# Nanobody variants against a bacterial DUF86 domain-containing protein

The site on this bacterial DUF86 domain-containing protein poses a problem of mixed chemistry. Its largely helical surface sets isoleucine, leucine and phenylalanine side chains among charged groups, many of them acidic. A binder must cover the nonpolar patches while leaving those charges paired or in water. Nothing here is measured in an assay: all structures and effects on binding come from a model.

Target sequence: MSRSLKLYLEDILNSIRKIKSYTNQMTQAELSEDELKFDAVVYNLQIIGEATKNIPEDIRDRQIHIEWKKIIALRNIITHAYFSIDDEIVWDIIQTKLDPLKTCIELILKTENLEDNNEL

Starting nanobody (VHH): EVQLLESGGGEVQPGGSLRLSCAASGFTFSDSWMSWYRQAPGKQREWVSVIDDYGDELYAESVKGRFTISRDNAKNTLYLQMSSLRAEDTAVYYCARIEGFGRRNAEKSWGQGTLVTVKP

Backbone model:
């Protein structure tokens, strides 16, 4: 397991945190009207998509309880849908898809011994 | 001219199943992102599912695990297999082609819809 894998996993988590911060207490309509925040959300979704491509296949084989088909579909939709993602689809991703992804990434970090050892 | 024709709607009991079809013509179906939307009486249209040109699928949280989108590029046909139907699934279902870019430049071509009624 390389240091670069840890960095990709942390990039995913950091981008999720940013998206949640940017959209905190917003409605879908408010996000659609805010070009700057919408572009920042899409940019961070692209980071998530690119970083997710770097999760090795052997991790997938070990983490059999994770619904990899859904994660891979999310990655592919995000990375193939540059400026073509509908506002409604982007909103659904923010509201319903990021937290499950975060949980999966945190589990990988823990079970692959990639966490910082400053707990306790 | 782009044409989308939905079919397969009807009345069902709760817990029942239906399969919707959308026959497409007037564009290169295999290169297009295809989507299902629905509109319940008195409500705004909402996104249901999307399938990209590679076959990657994404679902609204409200239908996850119950609906399956698929495409047959040889027949230029989009499908929505619906199962475990609930009263809140009652709506007119629309097939949509997502054209060009997303919210900035995207346009959608729409069918006329097919009504799905789940009895209370």
């Amino acid at each position: 397991m390389s240091r670069s894998l840890k960095l990709y996993l942390e990039d995913i988590l950091n981008s999720i945190r940013k998206i949640k911060s940017y959209t905190n207490q917003m409605t879908q309509a408010e996000l659609s009207e805010d070009e700057l925040k919408f572009d920042a959300v899409v940019y961070n979704l692209q980071i998530i998509g690119e970083a997710t491509k770097n999760i090795p296949e052997d991790i997938r084989d070990r983490q059999i309880h994770i619904e990899w088909k859904k994660i891979i579909a999310l990655r592919n939709i995000i990375t193939h849908a540059y400026f073509s993602i509908d506002d409604e689809i982007v909103w659904d991703i923010i509201q319903t898809k990021l937290d499950p992804l975060k949980t999966c990434i945190e589990l990988i970090l823990k079970t692959e011994n990639l966490e910082d050892n400053n707990e306790l | 001219e782009v044409q989308l024709l939905e079919s397969g709607g009807g009345e069902v009991q709760p817990g029942g199943s239906l399969r919707l079809s959308c026959a497409a013509s007037g564009f290169t179906f295999s290169d297009s992102w295809m989507s299902w939307y629905r509109q319940a009486p008195g409500k705004q249209r909402e996104w249901v599912s999307v399938i990209d040109d590679y076959g990657d699928e994404l679902y609204a949280e409200s239908v996850k695990g119950r609906f399956t989108i698929s495409r047959d590029n040889a027949k230029n046909t989009l499908y929505l297999q619906m199962s475990s139907l609930r009263a809140e699934d009652t709506a007119v279902y629309y097939c949509a082609r997502i054209e060009g870019f997303g919210r900035r430049n995207a346009e959608k071509s729409w069918g006329q819809g097919t009504l799905v009624t789940v009895k209370p």

Residues are numbered sequentially along each chain, not by an antibody scheme. Every change is in the binder, and each design is built from and compared with the best design so far.

## 1. Glu57Asp and Arg104Lys

Glu57Asp in CDR2 and Arg104Lys in CDR3 are together predicted to leave binding about the same, and neither is kept. Either acid at position 57 only grazes target Ala73. Lys104 lies against target Glu33, whereas arginine rests on Phe38, and binder Asp56 loses its packing on target Ile77. Both changes preserve charge, which may be why they are tolerated.

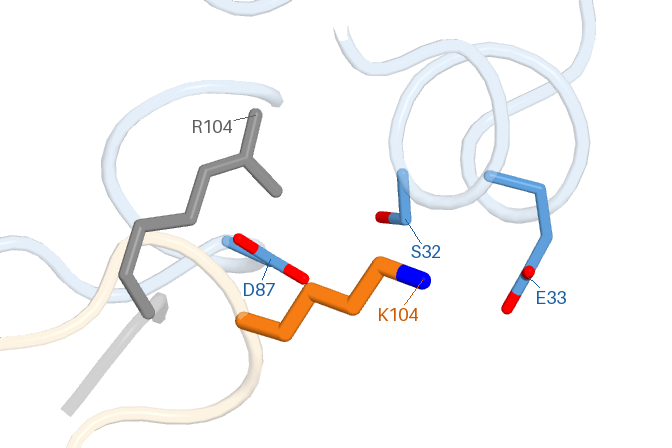
Arg104Lys near target Ser32, Glu33 and Asp87, with the old binder laid onto the new pose, the old side chain gray, the new one orange and target residues blue. These views use one predicted model apiece and draw its polar contacts as dashes; a bond that most other predictions lack is treated as absent in the text.

## 2. Leu58Val and Arg104Gly

Pairing Leu58Val in CDR2 with Arg104Gly is predicted to diminish binding sharply, so the starting design stands. Leu58 nestles among target Leu74, Ile77, Ile93 and Lys97, while Arg104 covers target Phe38. The variant cannot be placed reliably, leaving its contacts unknown. A shorter valine may underfill the largely nonpolar patch, but the two changes are not separated here.

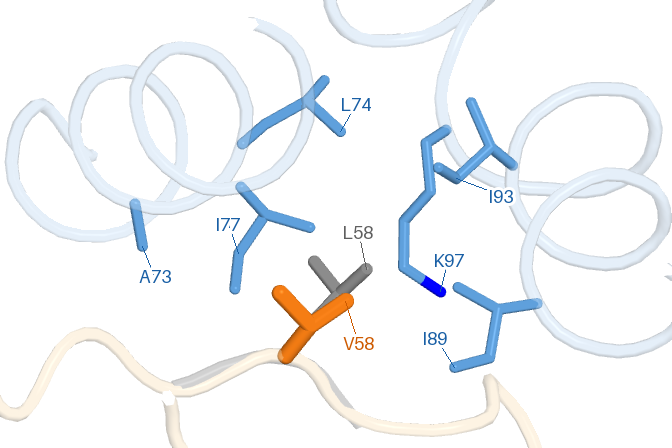
Leu58Val, with the variant laid onto the earlier pose, among target Leu74, Ile77, Ile93 and Lys97.

## 3. Gly100Lys

Gly100Lys in CDR3 is predicted to boost binding and is carried forward. Glycine hardly reaches target Ser84, whereas the lysine backbone hydrogen-bonds to it. Binder Trp47 gains packing and a backbone hydrogen bond with target Glu88, and binder Asp56 meets target Ala73, although binder Asp52 eases off target Ile77. Lysine may restrain the loop, and its positive charge plausibly suits this acidic region.

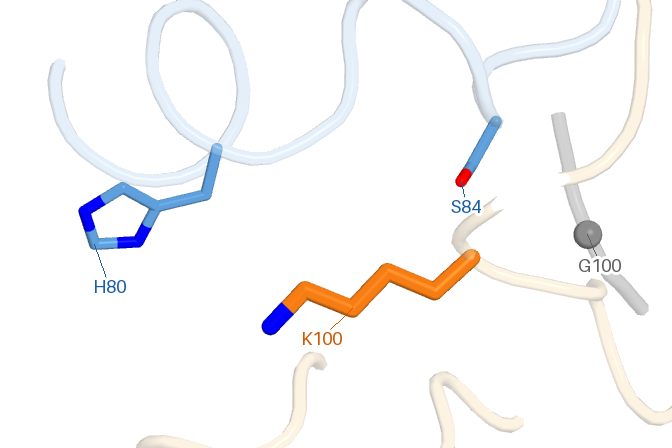
Gly100Lys beside target His80 and Ser84.

## 4. Lys100Phe

Lys100Phe, at the same position, is predicted to diminish binding, and lysine stays. The ring packs against target Ser84 in place of the backbone hydrogen bond, and the recent gains at binder Trp47 and Asp56 disappear. Binder Asp52 returns to target Ile77 and hydrogen-bonds to His80, apparently without making up the difference. Aromatic bulk seems a poor substitute for a flexible cation here.

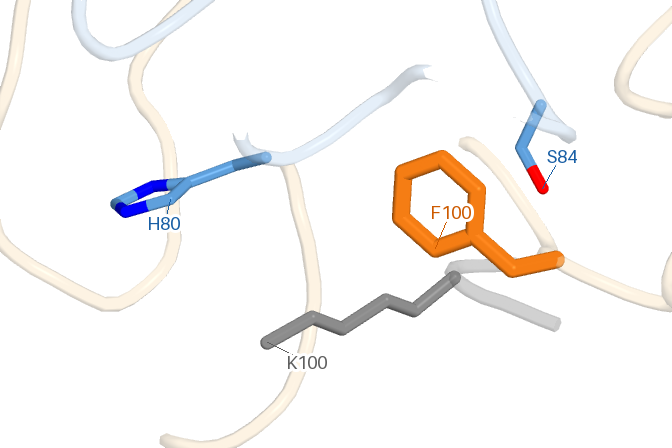
Lys100Phe beside target His80 and Ser84.

## 5. Gly102Met and Arg104Phe

The CDR3 changes Gly102Met and Arg104Phe are predicted to diminish binding greatly and are dropped. Met102 packs against target Tyr82 and Phe83, where glycine only brushes Phe83. In the best design so far, Arg104 rests on target Ser32 and Phe38, hydrogen-bonds to the Ser32 backbone and forms a salt bridge with Asp87. Phe104 offers only packing, on target Glu35 and Phe38. The cost could come from lost polar contacts, lost glycine flexibility or both.

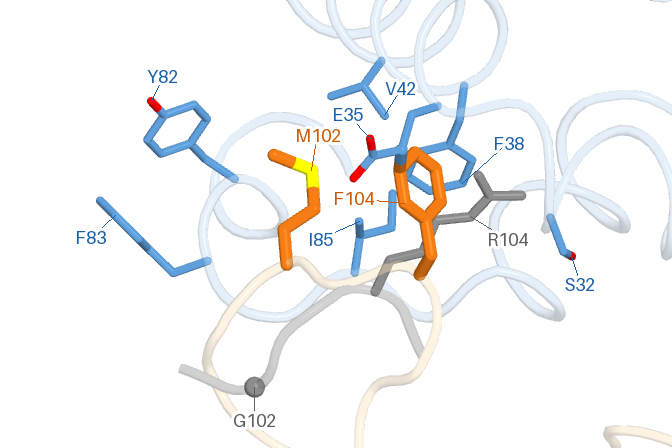
Gly102Met and Arg104Phe near target Glu35, Phe38, Tyr82 and Phe83, with the old binder laid onto the new pose.

## 6. Asp56Phe

In CDR2, Asp56Phe is predicted to diminish binding, so aspartate remains. It sits against target Ala73, Asn76 and Ile77 and hydrogen-bonds to Asn76. Phenylalanine still touches Ala73 and Asn76 but gives up Ile77 and the hydrogen bond, suggesting that this spot favors a compact acceptor.

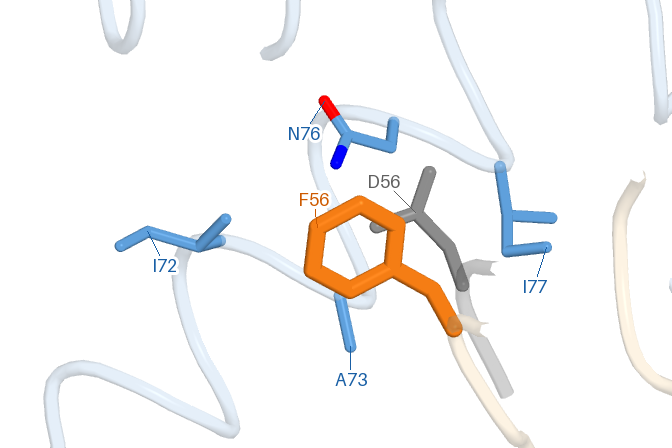
Asp56Phe with target Ala73, Asn76 and Ile77.

## 7. Tyr54Glu

Tyr54Glu, also in CDR2, is predicted to boost binding and joins the best design so far. Tyrosine leans on target His80, which glutamate scarcely touches. No new interaction appears, so the contacts do not explain the gain.

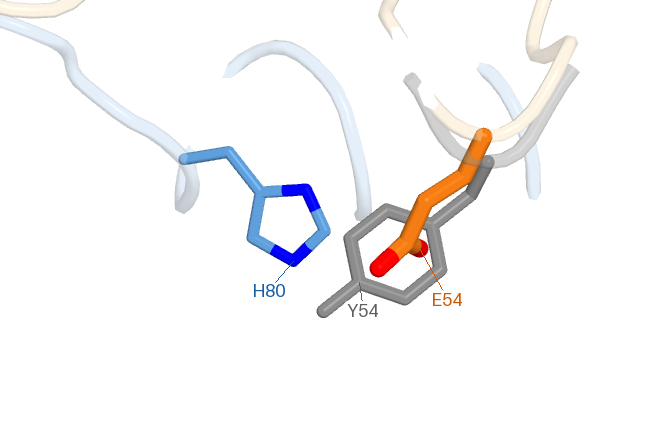
Tyr54Glu next to target His80.

## 8. Asp56Leu

The change Asp56Leu is predicted to diminish binding severely and is not kept. Leucine packs only against target Asn76, giving up the hydrogen bond and the packing on Ala73 and Ile77. Binder Trp47 also loses its hold on target Glu88. Because leucine resembles aspartate in shape, the result points to a need for the polar group.

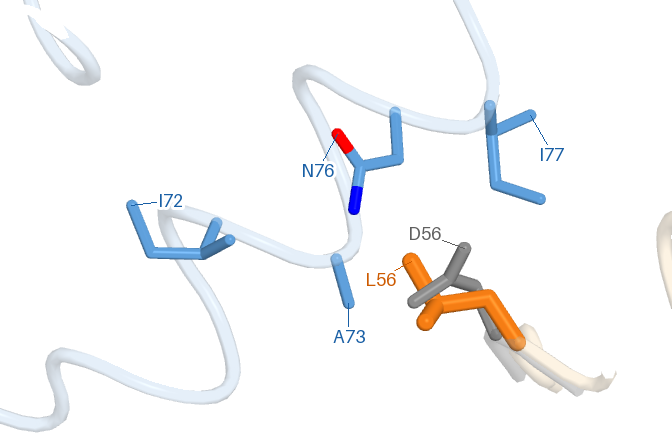
Asp56Leu with target Ala73, Asn76 and Ile77.

## 9. Lys100Leu and Arg104Met

Together, Lys100Leu and Arg104Met are predicted to diminish binding by a wide margin, and both are set aside. Leu100 merely skims target Phe83 and Ser84, without the backbone hydrogen bond. Met104 touches target Phe38 and Asp87 but loses the salt bridge and the bond to Ser32. Binder Trp47 parts from target Glu88, and binder Lys108 stops packing on target Asp86. Stripping positive charge from CDR3 beside these acids is a plausible cause, though neither change can be blamed alone.

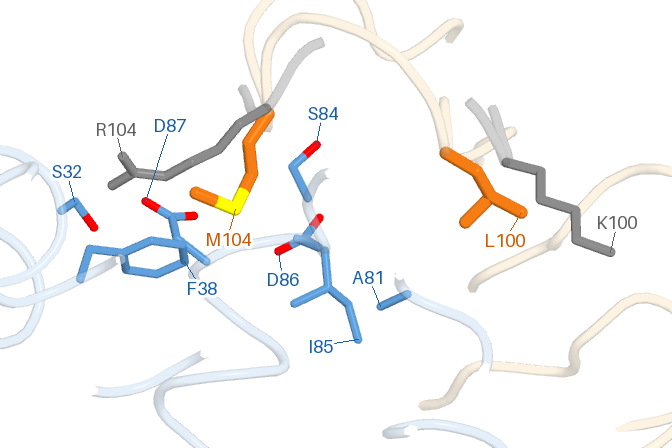
Lys100Leu and Arg104Met near target Ser32, Phe38, Ser84 and Asp87.

## 10. Asp52Asn and Ile98Met

Combining Asp52Asn in CDR2 with Ile98Met in CDR3 is predicted to boost binding, and both are carried forward. Position 52 shifts its faint contacts from target Ile77 and His80 to Asn76 and Ile77. Met98 lightly touches target Ile85 and Asp86, as well as the Ser84 and Ile89 that isoleucine reaches.

Elsewhere, binder Trp33 gains packing on target Ser84, and binder Gly102 makes a backbone-to-backbone hydrogen bond with target Phe83. Binder Val50 and Asp56 loosen from target Ile89 and Ile77, respectively. The benefit may reflect this resettling or reduced negative charge, and it belongs to the pair.

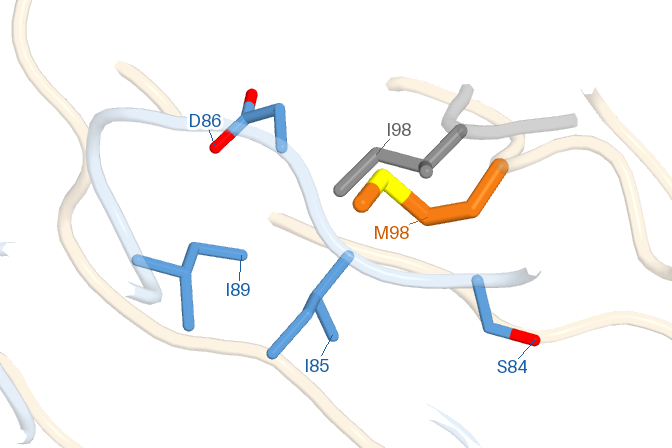
Ile98Met beside target Ser84, Ile85, Asp86 and Ile89.

## 11. Val50Thr and Glu57Pro

With Val50Thr and Glu57Pro in CDR2, predicted binding is essentially unchanged, and the pair is not adopted. Val50 grazes target Ile77 and Ile89, and threonine only Ile89. Proline, like glutamate, stays at the fringe of target Ala73 and Ile77. Such marginal contacts may leave little to gain or lose.

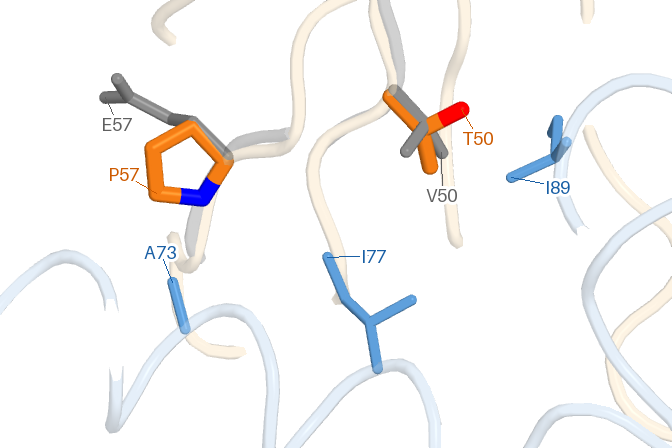
Val50Thr and Glu57Pro near target Ala73, Ile77 and Ile89.

## 12. Phe101Leu

Phe101Leu in CDR3 is predicted to make little difference to binding and is not retained. Either side chain only brushes target Phe83. The backbone hydrogen bonds from binder Lys100 to target Ser84 and binder Gly102 to target Phe83 disappear. New packing of binder Arg104 on target Ser32 and binder Asn105 on target Asp87 may compensate.

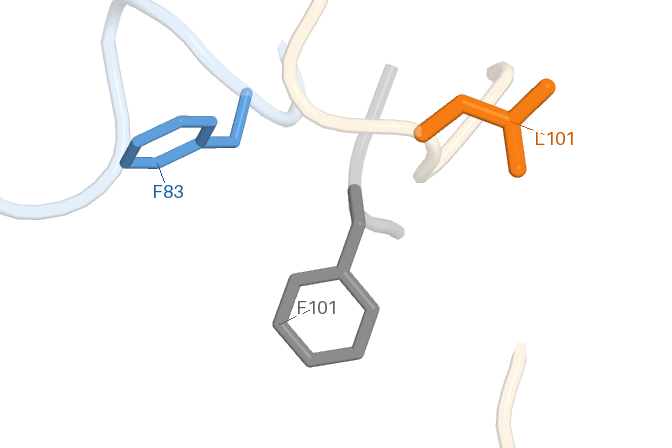
Phe101Leu next to target Phe83.

## 13. Arg104Gly

On its own, Arg104Gly leaves predicted binding about level, so arginine stays. Its contacts with target Ser32, Phe38 and Asp87 give way to hydrogen bonds between the glycine backbone and the backbones of target Tyr82, Asp86 and Asp87. Binder Arg103 now forms a salt bridge with target Glu35 and a backbone bond with Tyr82, while binder Lys100, Gly102 and Lys108 lose contacts.

The loop appears to compensate by rearranging. This casts suspicion on Leu58Val in design 2, although the surrounding sequence differs.

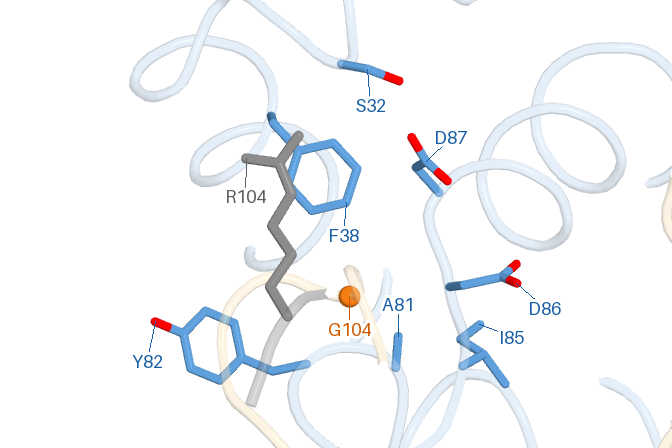
Arg104Gly among target Ser32, Phe38, Tyr82, Asp86 and Asp87.

## 14. Val50Arg

Val50Arg in CDR2 is predicted to diminish binding drastically, and valine is retained. Valine sits just within reach of target Ile77 and Ile89, while the variant yields no dependable pose. Since the similarly sized threonine is tolerated in design 11, a long, charged side chain probably fits badly beside these nonpolar residues.

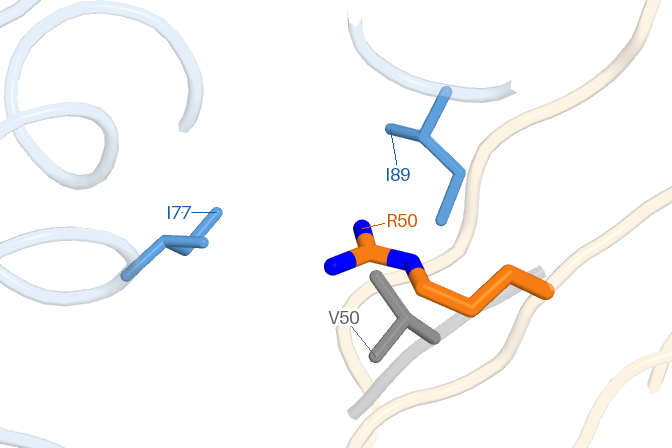
Val50Arg with target Ile77 and Ile89.

## 15. Phe101Ser

Phe101Ser in CDR3 is predicted to boost binding and is carried forward. Phenylalanine hardly touches target Phe83, and serine has no lasting target contact. Further along the loop, binder Asn105 gains a backbone-to-backbone hydrogen bond with target Tyr82 and packs against Asp86, while binder Ala106 settles on target Ser84. Binder Lys100 and Gly102 lose their backbone bonds, and binder Lys108 its packing on target Asp86. Given that leucine brings no benefit, a small polar residue may help indirectly, letting CDR3 lie more favorably.

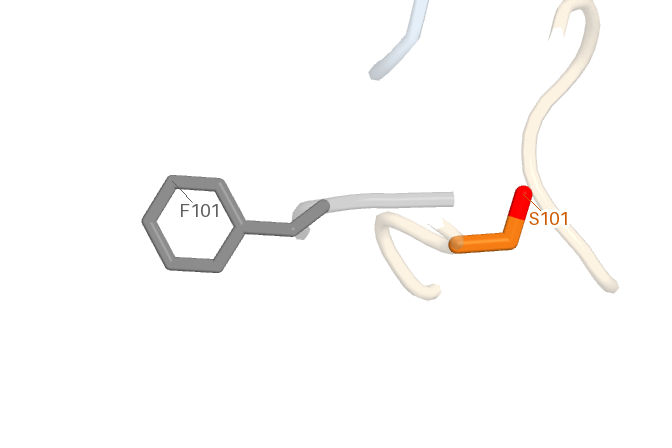
Phe101Ser, with the old binder laid onto the new pose and no target residue near enough to draw.

## 16. Asp56Gly

Asp56Gly is predicted to diminish binding steeply, so aspartate is kept. Packing on target Ala73 and Asn76 fades to glancing contact, and the hydrogen bond to Asn76 vanishes. Binder Asn105 also loses its bond to target Tyr82, though binder Asn52 and Arg104 gain packing on target Ile77 and Ser32, respectively. Phenylalanine, leucine and glycine all lack the Asn76 hydrogen bond, making its loss the likely common cause.

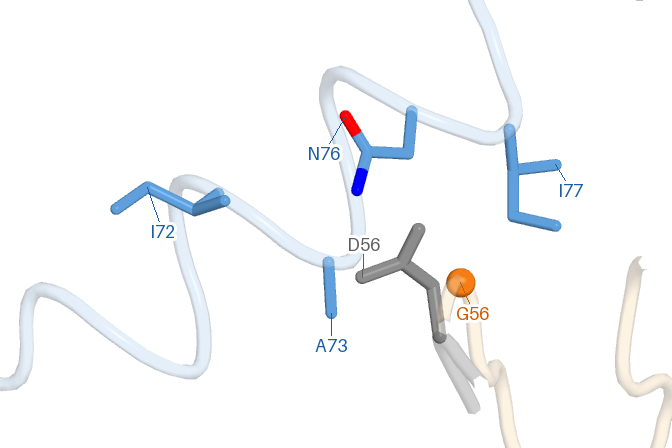
Asp56Gly with target Ala73, Asn76 and Ile77.

## What the target wants from a binder

Design 15 is the best overall, with predicted binding far above that of the start. It carries Asp52Asn, Tyr54Glu, Ile98Met, Gly100Lys and Phe101Ser.

Final sequence: EVQLLESGGGEVQPGGSLRLSCAASGFTFSDSWMSWYRQAPGKQREWVSVINDEGDELYAESVKGRFTISRDNAKNTLYLQMSSLRAEDTAVYYCARMEKSGRRNAEKSWGQGTLVTVKP

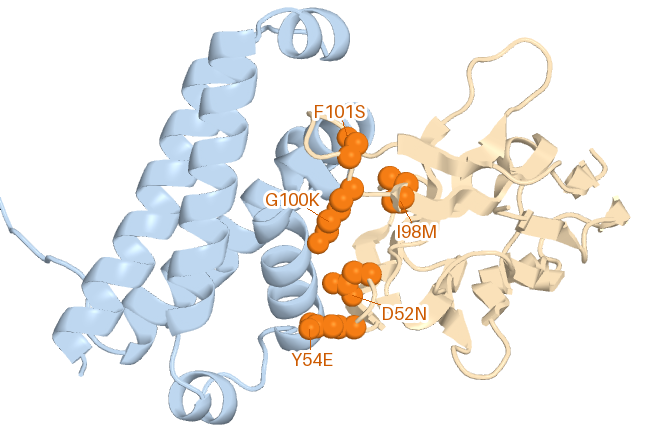
The whole final complex, with the target pale blue, the binder pale orange and side chains that differ from the start as orange spheres.

The predictions favor nonpolar packing bordered by polar partners. Binder Leu58 covers target Leu74, Ile77 and Ile93; binder Trp33 covers target Ile77, His80, Ser84 and Ile85; and binder Trp47 covers target Glu88, Ile89 and Asp92. Around them, binder Tyr37 and Lys108 engage target Asp86, and binder Tyr59 and Glu61 engage target Lys97. Of these positions only 58 is varied, so their importance rests mainly on modelled contacts.

The clearest preference is for aspartate at binder position 56, hydrogen-bonded to target Asn76. The predictions also favor glutamate at 54, lysine at 100, serine at 101, and Asn52 together with Met98. In the resulting CDR3, Asn105 and Ala106 bond to the target backbone between Tyr82 and Asp87. Binder Arg104 pairs with target Asp87, although glycine is tolerated in its place.

The predictions disfavor nonpolar residues or glycine at 56, arginine at 50 and phenylalanine at 100. They also argue against paired changes that trade CDR3's positive charge for hydrophobic side chains and, less certainly, against shortening Leu58.